The site on the S26 family signal peptidase from Croceicoccus sp. YJ47 posed a mixed chemical problem. Aromatic and aliphatic side chains lay spread over strands, helices and loops, interspersed with backbone groups able to form hydrogen bonds, so a binder had to cover nonpolar surface while accommodating polar atoms. All structures and binding effects described here came from computational prediction, not from experiment.

Target sequence: MAGMVAAATLASVAFPLSRLFVWNATASVPIGLYSIGAKTAIQIGDRVAIEPSSRLQRYLASRGYLPAGIPLIKEVAALGGDTVCRHDLLITINGTAAGAARRLDSLGRELPVWEGCRTIAADELFAMNTRVPGSFDGRYFGPVARADVIGRARPVWTDEAGNGNYVLLASLADFPIPNVTEGDAQ

Starting minibinder, 69 residues: MDEGEAFTEEQWREYQRRMEEMQDRLEELIEESEGSDEEEFARELREIAEEFLSFARDSGMYRIFQRFQ

Modelled complex:
């Protein structure tokens, strides 16, 4: 194993080679099964799967929020060139109110604080689920490196209404399979 | 622990193992479904995902995850 191919080794370090699917267990997006697609052409409003930095991962684990090896799924709220500010609890994006942070988590423990303005770099994105007031996202940990993004997350089988009724939102066509006859078939 | 429901190290390893098992089975399903009809694919996908969901509910993980978004 010491002679493992560098590409395979990097995939094992960055994310498992078999990470086509992720289960989202928290309510900032519908709970359920997501597929992970390419991270090219990410736009505001896209959901992305993020492998937390070592520091963020330790924080999440210490708080009992999320175990190691499970990515975050969050919405992209700002991209390179956008300015994101936090003043006390208020978050703005390009001068427009985007939402608010909370001081305490649901167990009364203090949440992280940052203050001031950041212009998002080209190799960063700012993840914030603006319609979810309790989401633990960029309002607390700031922008993330695009290198930490595994890919776009698309719902496959999720509890869209939050009532325990899971809906299938993917079809077989969403998962093209490498095929030895691909060049001859149609 | 805060609500007496924090995951033990053993529970985290089991959760991770079950998730990897689900991921592996779903990837196998995709590979095996060349030319399959959509209804059969949908049935098998739901079965695999429901098995994980049932495990997650039975383990009490929902109480822990309810605190985090």
């Amino acid at each position: 194993m010491a002679g493992m191919v560098a590409a395979a080794t990097l995939a094992s370090v960055a994310f498992p080679l078999s990470r086509l699917f992720v289960w989202n267990a928290t309510a900032s997006v519908p709970i359920g099964l997501y597929s992970i697609g390419a991270k090219t052409a990410i736009q505001i409003g896209d959901r992305v799967a993020i492998e937390p930095s070592s520091r963020l991962q330790r924080y999440l684990a210490s708080r009992g929020y999320l175990p190691a090896g499970i990515p975050l799924i969050k919405e992209v709220a700002a991209l390179g060139g956008d300015t994101v500010c936090r003043h006390d609890l208020l978050i703005t994006i390009n001068g427009t109110a985007a939402g608010a942070a909370r001081r305490l988590d649901s167990l009364g423990r203090e949440l992280p604080v940052w203050e001031g303005c950041r212009t998002i770099a080209a190799d960063e994105l700012f993840a914030m689920n603006t319609r979810v007031p309790g989401s633990f996202d960029g309002r607390y940990f700031g922008p993330v490196a695009r290198a930490d993004v595994i890919g776009r997350a698309r719902p496959v089988w999720t509890d869209e209404a939050g009532n325990g009724n899971y809906v299938l939102l993917a079809s077989l066509a969403d998962f093209p399979i490498p095929n030895v006859t691909e060049g001859d078939a149609q | 622990m805060d609500e007496g429901e924090a995951f033990t190290e053993e529970q985290w390893r089991e959760y991770q193992r079950r998730m990897e098992e689900m991921q592996d089975r779903l990837e196998e399903l995709i590979e095996e479904s060349e030319g399959s009809d959509e209804e059969e694919f949908a049935r098998e996908l739901r079965e695999i995902a429901e098995e994980f969901l049932s495990f997650a509910r039975d383990s009490g993980m929902y109480r822990i995850f309810q605190r985090f978004q």

The binder's first helix lay against target F21 and W23, its second against target W157 and L172, and its third helix and tail against the loops around target T26 and F136. Each variant was built on and compared with the reference, meaning the best design so far. Swaps always denote binder positions.

## Variant 1: M19Y/E31A

Binder M19 only grazed target W23 and I70, as E31 did target I177. Predicted affinity was essentially unchanged, and the starting design remained the reference. Y19 packed against both of methionine's neighbors and hydrogen-bonded to the target W23 backbone, but binder Q23 lost its packing with target F21, possibly offsetting the gain.

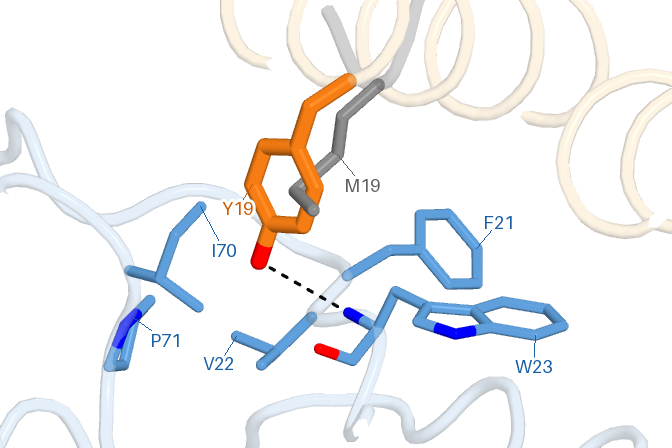
M19Y beside target W23 and I70, with the old side chain gray, the new one orange and target residues blue. In every panel, a dashed line is a polar contact in that particular model; the text counts only contacts that most of the models share.

## Variant 2: E38K/F52V

Binder E38 lay against target S171 and L172 and hydrogen-bonded to the latter's backbone, while F52 rested on target W23. The calculation strongly disfavored the pair, and no reliable bound arrangement emerged. Lysine cannot accept a hydrogen bond as glutamate does, and valine covers less surface than phenylalanine, so either swap could have been responsible.

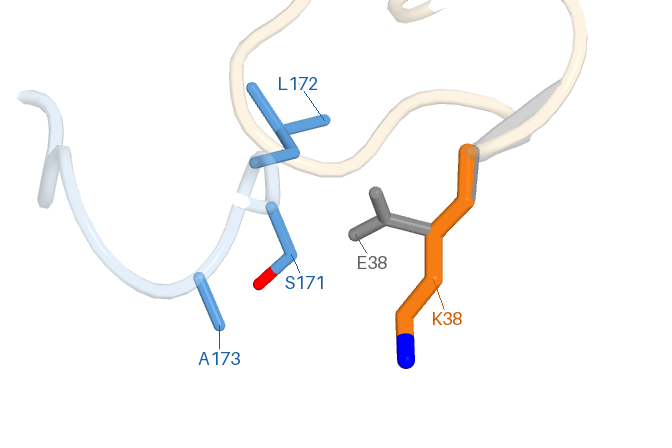
E38K overlaid on the reference pose, near target S171, L172 and A173.

## Variant 3: L26D/E38S/F41K

Binder L26 contacted target F21 and L33. E38 and F41 shared target S171 and L172, with F41 also reaching target F175. This variant was predicted to bind far worse and could not be placed with confidence. Burying two new charges against nonpolar surface was probably costly, although shortening E38 may also have contributed.

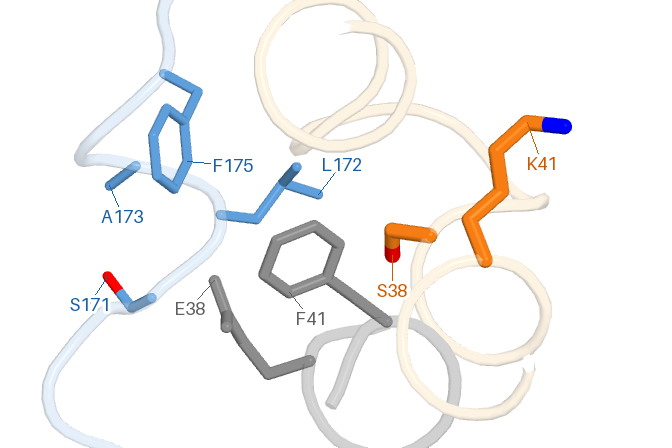
F41K and E38S overlaid on the reference pose, near target S171, L172 and F175.

## Variant 4: M19N/R46Q/A49G

Binder R46 and A49 both touched target W157, whereas M19 made only marginal contact. The swaps were expected neither to help nor to hurt and were not retained. Q46 kept the tryptophan contact and G49 largely relinquished it, while binder F7 and Q16 gained contacts elsewhere. Neither the charge at 46 nor the methyl group at 49 appeared essential.

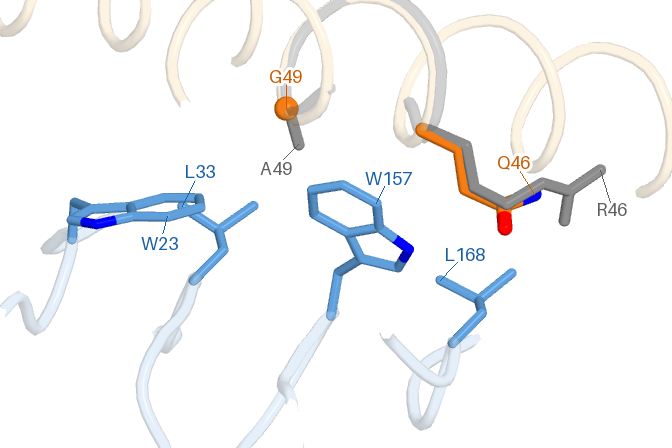
R46Q and A49G with target W23, L33, W157 and L168.

## Variant 5: D24R/R46E/F68L

Binder F68 sat among target T26, L60, Y65 and F136; R46 met target W157, and D24 brushed target S18. The variant scored level with the reference, which was kept. Of phenylalanine's partners, L68 retained only target Y65, while E46 stayed on the tryptophan and contacts along the first helix shifted. The contacts did not explain why the sparser tail packing carried no net cost.

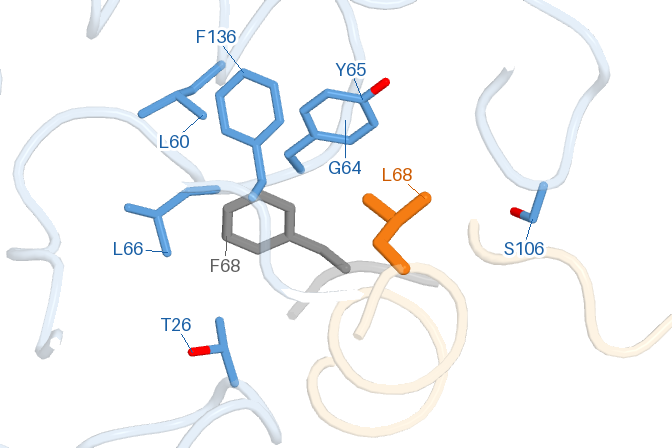
F68L among target T26, L60, Y65 and F136.

## Variant 6: E34F/A49V

Binder E34 scarcely reached target I177, and A49 lay against target W157. Predicted affinity decreased sharply. F34 now packed against target I177 and V49 added target W23, but binder M22, F41 and R67 each lost a contact. Since glycine had been tolerated at 49, branched valine may have crowded the interface or strained the helix, though E34F could not be excluded as the cause.

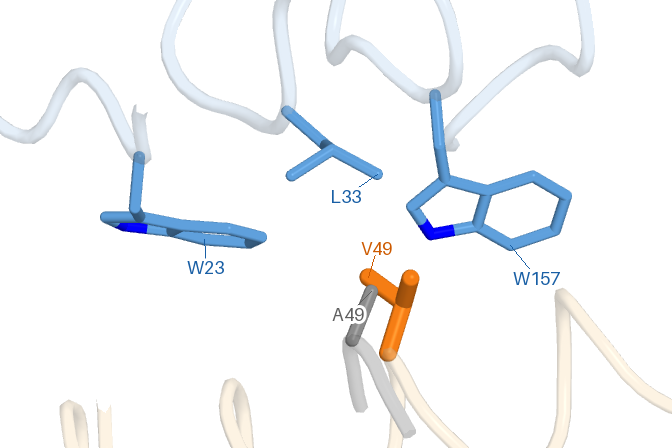
A49V beside target W23, L33 and W157.

## Variant 7: Q23L/R67H

Binder Q23 touched target F21 and hydrogen-bonded to its backbone, while R67 contacted target S106 and L107. The variant was superior by the score and became the reference. L23 spread across target R19, F21 and V22, whereas H67 made no persistent contact. Binder E38 and F68 gained hydrogen bonds to the backbones of target A173 and A27, respectively. Broader nonpolar packing by leucine was a plausible explanation, but neither swap was tested alone.

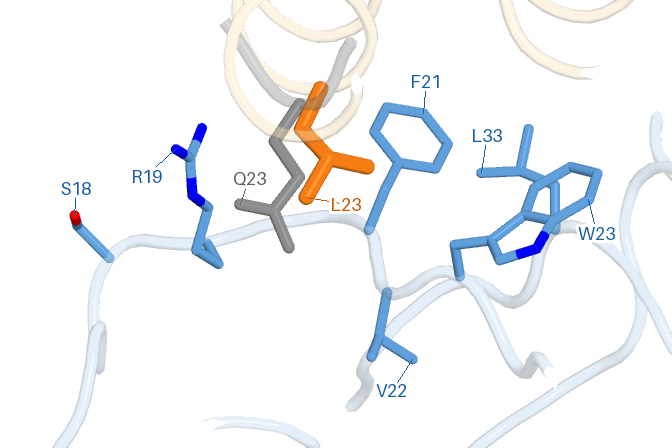
Q23L with target R19, F21 and V22.

## Variant 8: W12L/I30M

In the new reference, binder W12 spanned target P67 and I70, and I30 met target L20, F21 and F175. Together the swaps were expected to hurt binding. M30 kept the same partners, but L12 lost target I70, suggesting that leucine was too small to replace the indole ring. Methionine's greater flexibility may have added a cost.

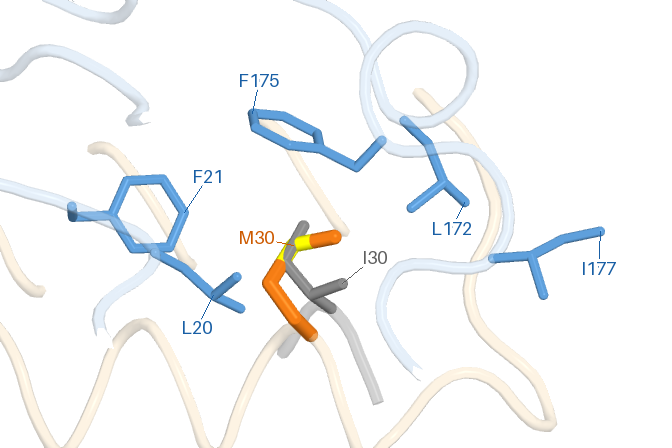
I30M among target L20, F21 and F175.

## Variant 9: L26K/E38H/A42L

Binder L26 covered target F21 and L33, E38 hydrogen-bonded to the backbone of target L172 and A173, and A42 skimmed target L168. The combination was heavily disfavored by the calculation, which produced no dependable complex. A charge at 26, loss of the carboxylate at 38 and extra bulk at 42 were all possible causes.

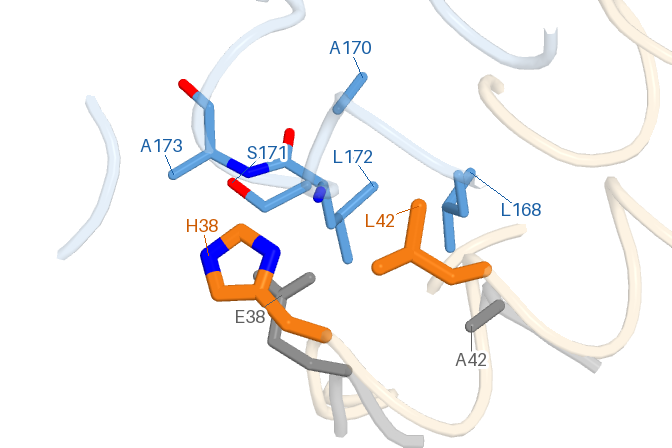
E38H and A42L overlaid on the reference pose, near target L168, L172 and A173.

## Variant 10: F7M/E38H/F68M

Binder F7 had no stable partner, E38 held the backbone around target L172, and F68 nestled among target L60, Y65 and F136. The variant was predicted to bind much worse, and its placement was uncertain. Because leucine had been tolerated at 68, suspicion fell mainly on E38H.

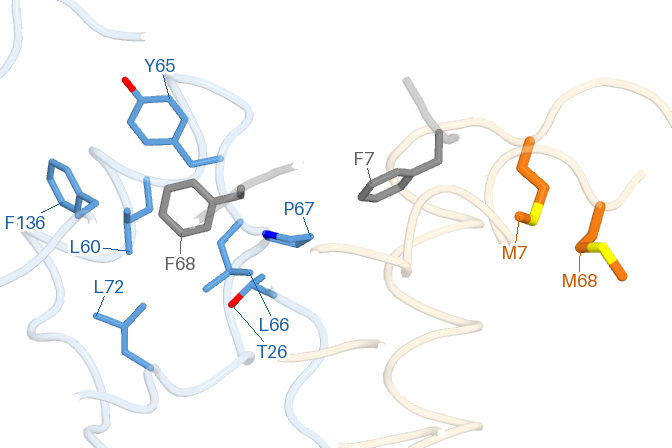
F68M and F7M overlaid on the reference pose, near target L60, Y65, P67 and F136.

## Variant 11: E27D/R46Q/H67Q

Binder E27 touched target L20 and F21 and hydrogen-bonded to the former's backbone; R46 lay on target W157, and H67 lacked a steady partner. Predicted affinity increased, and all three swaps were carried forward in a new reference. D27 preserved the hydrogen bond while packing against target R19 and L20, Q46 added a hydrogen bond to target W157, and Q67 remained free. A better polar fit may have helped, although R46Q had also appeared in the neutral variant 4.

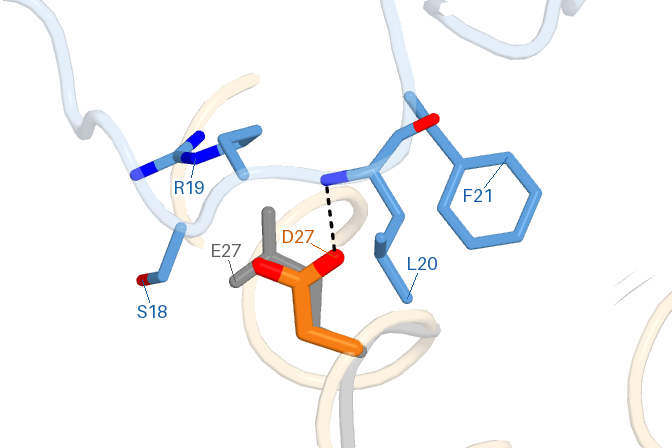
E27D beside target R19, L20 and F21.

## Variant 12: S33R/A49G/Q69R

Binder S33 touched target L172, A49 touched target W157, and Q69 lay against target A27, S28 and G134. The calculation showed no clear preference, so the reference stood. R33 added hydrogen bonds to the backbone of target L172 and F175, G49 made only faint contact, and R69 preserved the tail's interactions. Exposed hydrogen bonds compete with water, which may have limited their value.

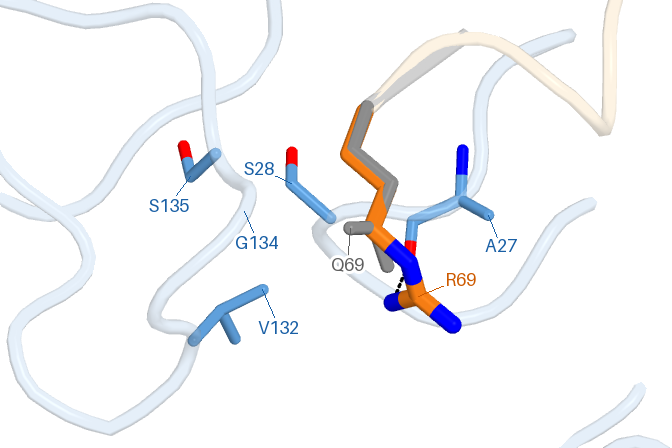
Q69R with target A27, S28 and G134.

## Variant 13: D27E/E38S/Q69L

Binder D27 contacted target R19 and L20, E38 engaged target S171 through A173, and the Q69 backbone hydrogen-bonded to target S28, K74 and F136. This variant was inferior by the score. Although E27 formed a salt bridge with target R19, S38 made no lasting contact, and L69 shifted toward target R102, D105 and L111. Losing the original hydrogen bonds at 38, 69 or both probably outweighed the gains.

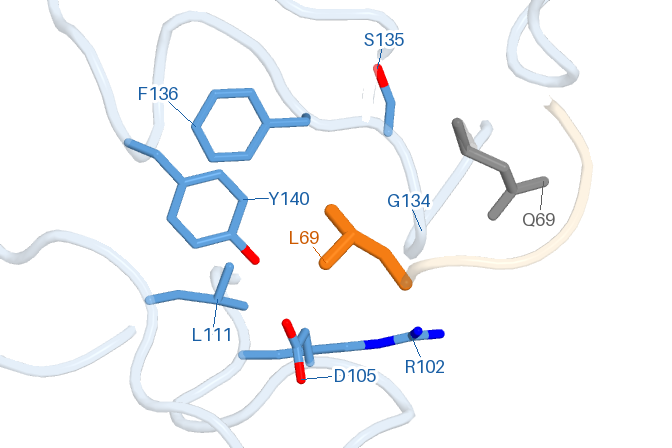
Q69L, with the old binder overlaid on the new pose, near target R102, D105, L111 and F136.

## Variant 14: S33R/L45F

Binder L45 rested on target L33, V156 and W157, and binder S33 on target L172. Predicted binding was about the same, and neither swap was kept. F45 additionally reached target F21 and L168, and R33 reached target I177, but binder Q46 lost its packing against target W157. The larger ring seemed to fit without improving the interface overall.

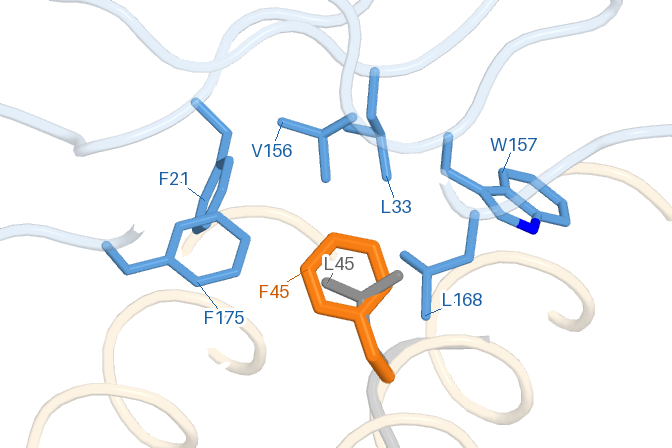
L45F among target F21, L33, V156, W157 and L168.

## Variant 15: A6G/S33R

Binder A6 had no consistent contact, while S33 bordered target L172. Predicted affinity held steady, leaving the reference in place. R33 hydrogen-bonded to the backbone of target F175 and P176. With G6 also making no steady contact, this was the clearest indication that arginine's extra bonds brought little net benefit.

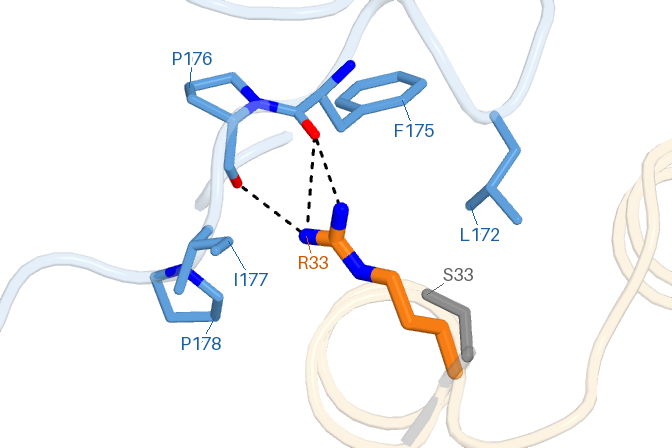
S33R beside target L172, F175, P176 and I177.

## Variant 16: M19N/S33R/Q69R

Binder M19 packed against target W23, S33 against target L172, and Q69 against target A27, S28 and G134. The variant was neither favored nor disfavored and was set aside. N19 withdrew to a glancing contact, R33 reached target F175, and R69 kept the tail's hydrogen bonds. Those bonds used the binder's backbone, which may explain why another long polar residue could serve.

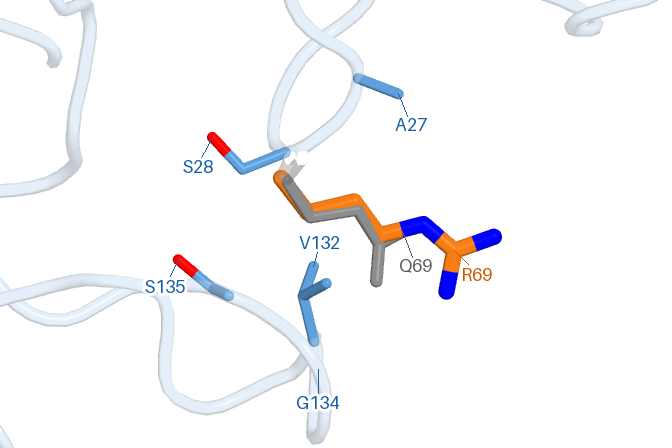
Q69R near target A27, S28, G134 and S135.

## Variant 17: W12Q/S33R/L53A

Binder W12 covered target P67 and I70, S33 met target L172, and L53 sat among target W23, W157 and Y166. Predicted affinity decreased. R33 again bonded to the target backbone and A53 kept leucine's partners, but Q12 lost target I70, and binder R57 and Y62 lost their hydrogen bonds to target G164 and Y166, respectively. Reduced nonpolar bulk at 12, 53 or both was the likely cause.

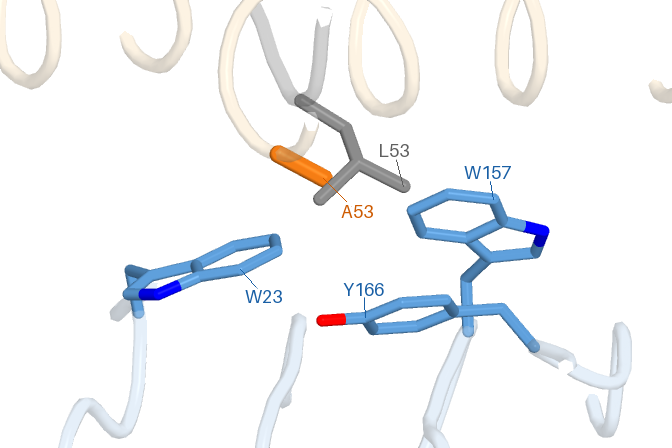
L53A with target W23, W157 and Y166.

## The final design and the target's preferences

The best design was variant 11, which differed from the start by Q23L/E27D/R46Q/R67Q and was predicted to bind better, with a confidently modelled interface.

Final sequence: MDEGEAFTEEQWREYQRRMEEMLDRLDELIEESEGSDEEEFARELQEIAEEFLSFARDSGMYRIFQQFQ

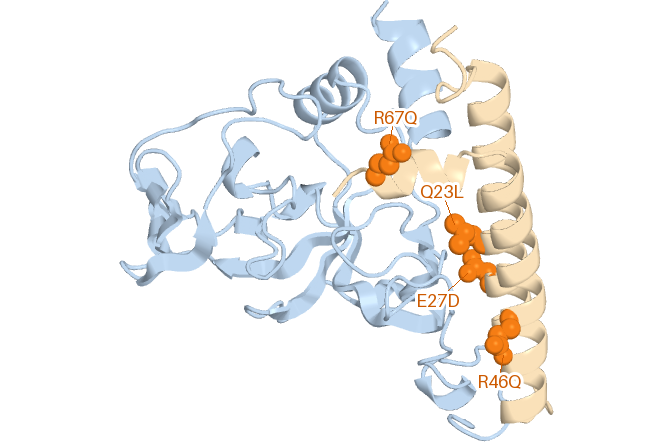
The final complex, with the target pale blue, the binder pale orange and the side chains that differ from the start as orange spheres.

The predictions favored a nonpolar binder face: L23, L26 and I30 around target F21, F41 on target L172 and F175, and L45, F52 and L53 across target W23 and W157, with a large aromatic at 12 spanning target P67 and I70. The favored polar contacts were E38 and D27 against target backbone, Q46 on target W157, and a tail ending in glutamine or arginine. Every variant that replaced E38 fared worse, although all swaps came in combinations, so individual roles remained inferences.

Binder positions 19 and 33 tolerated change, and added contacts there brought no evident predicted gain. The calculations argued against combinations that put charge at 26 or 41, removed glutamate from 38, shrank 12, 52 or 53, placed leucine at 69, or used valine instead of a small residue at 49.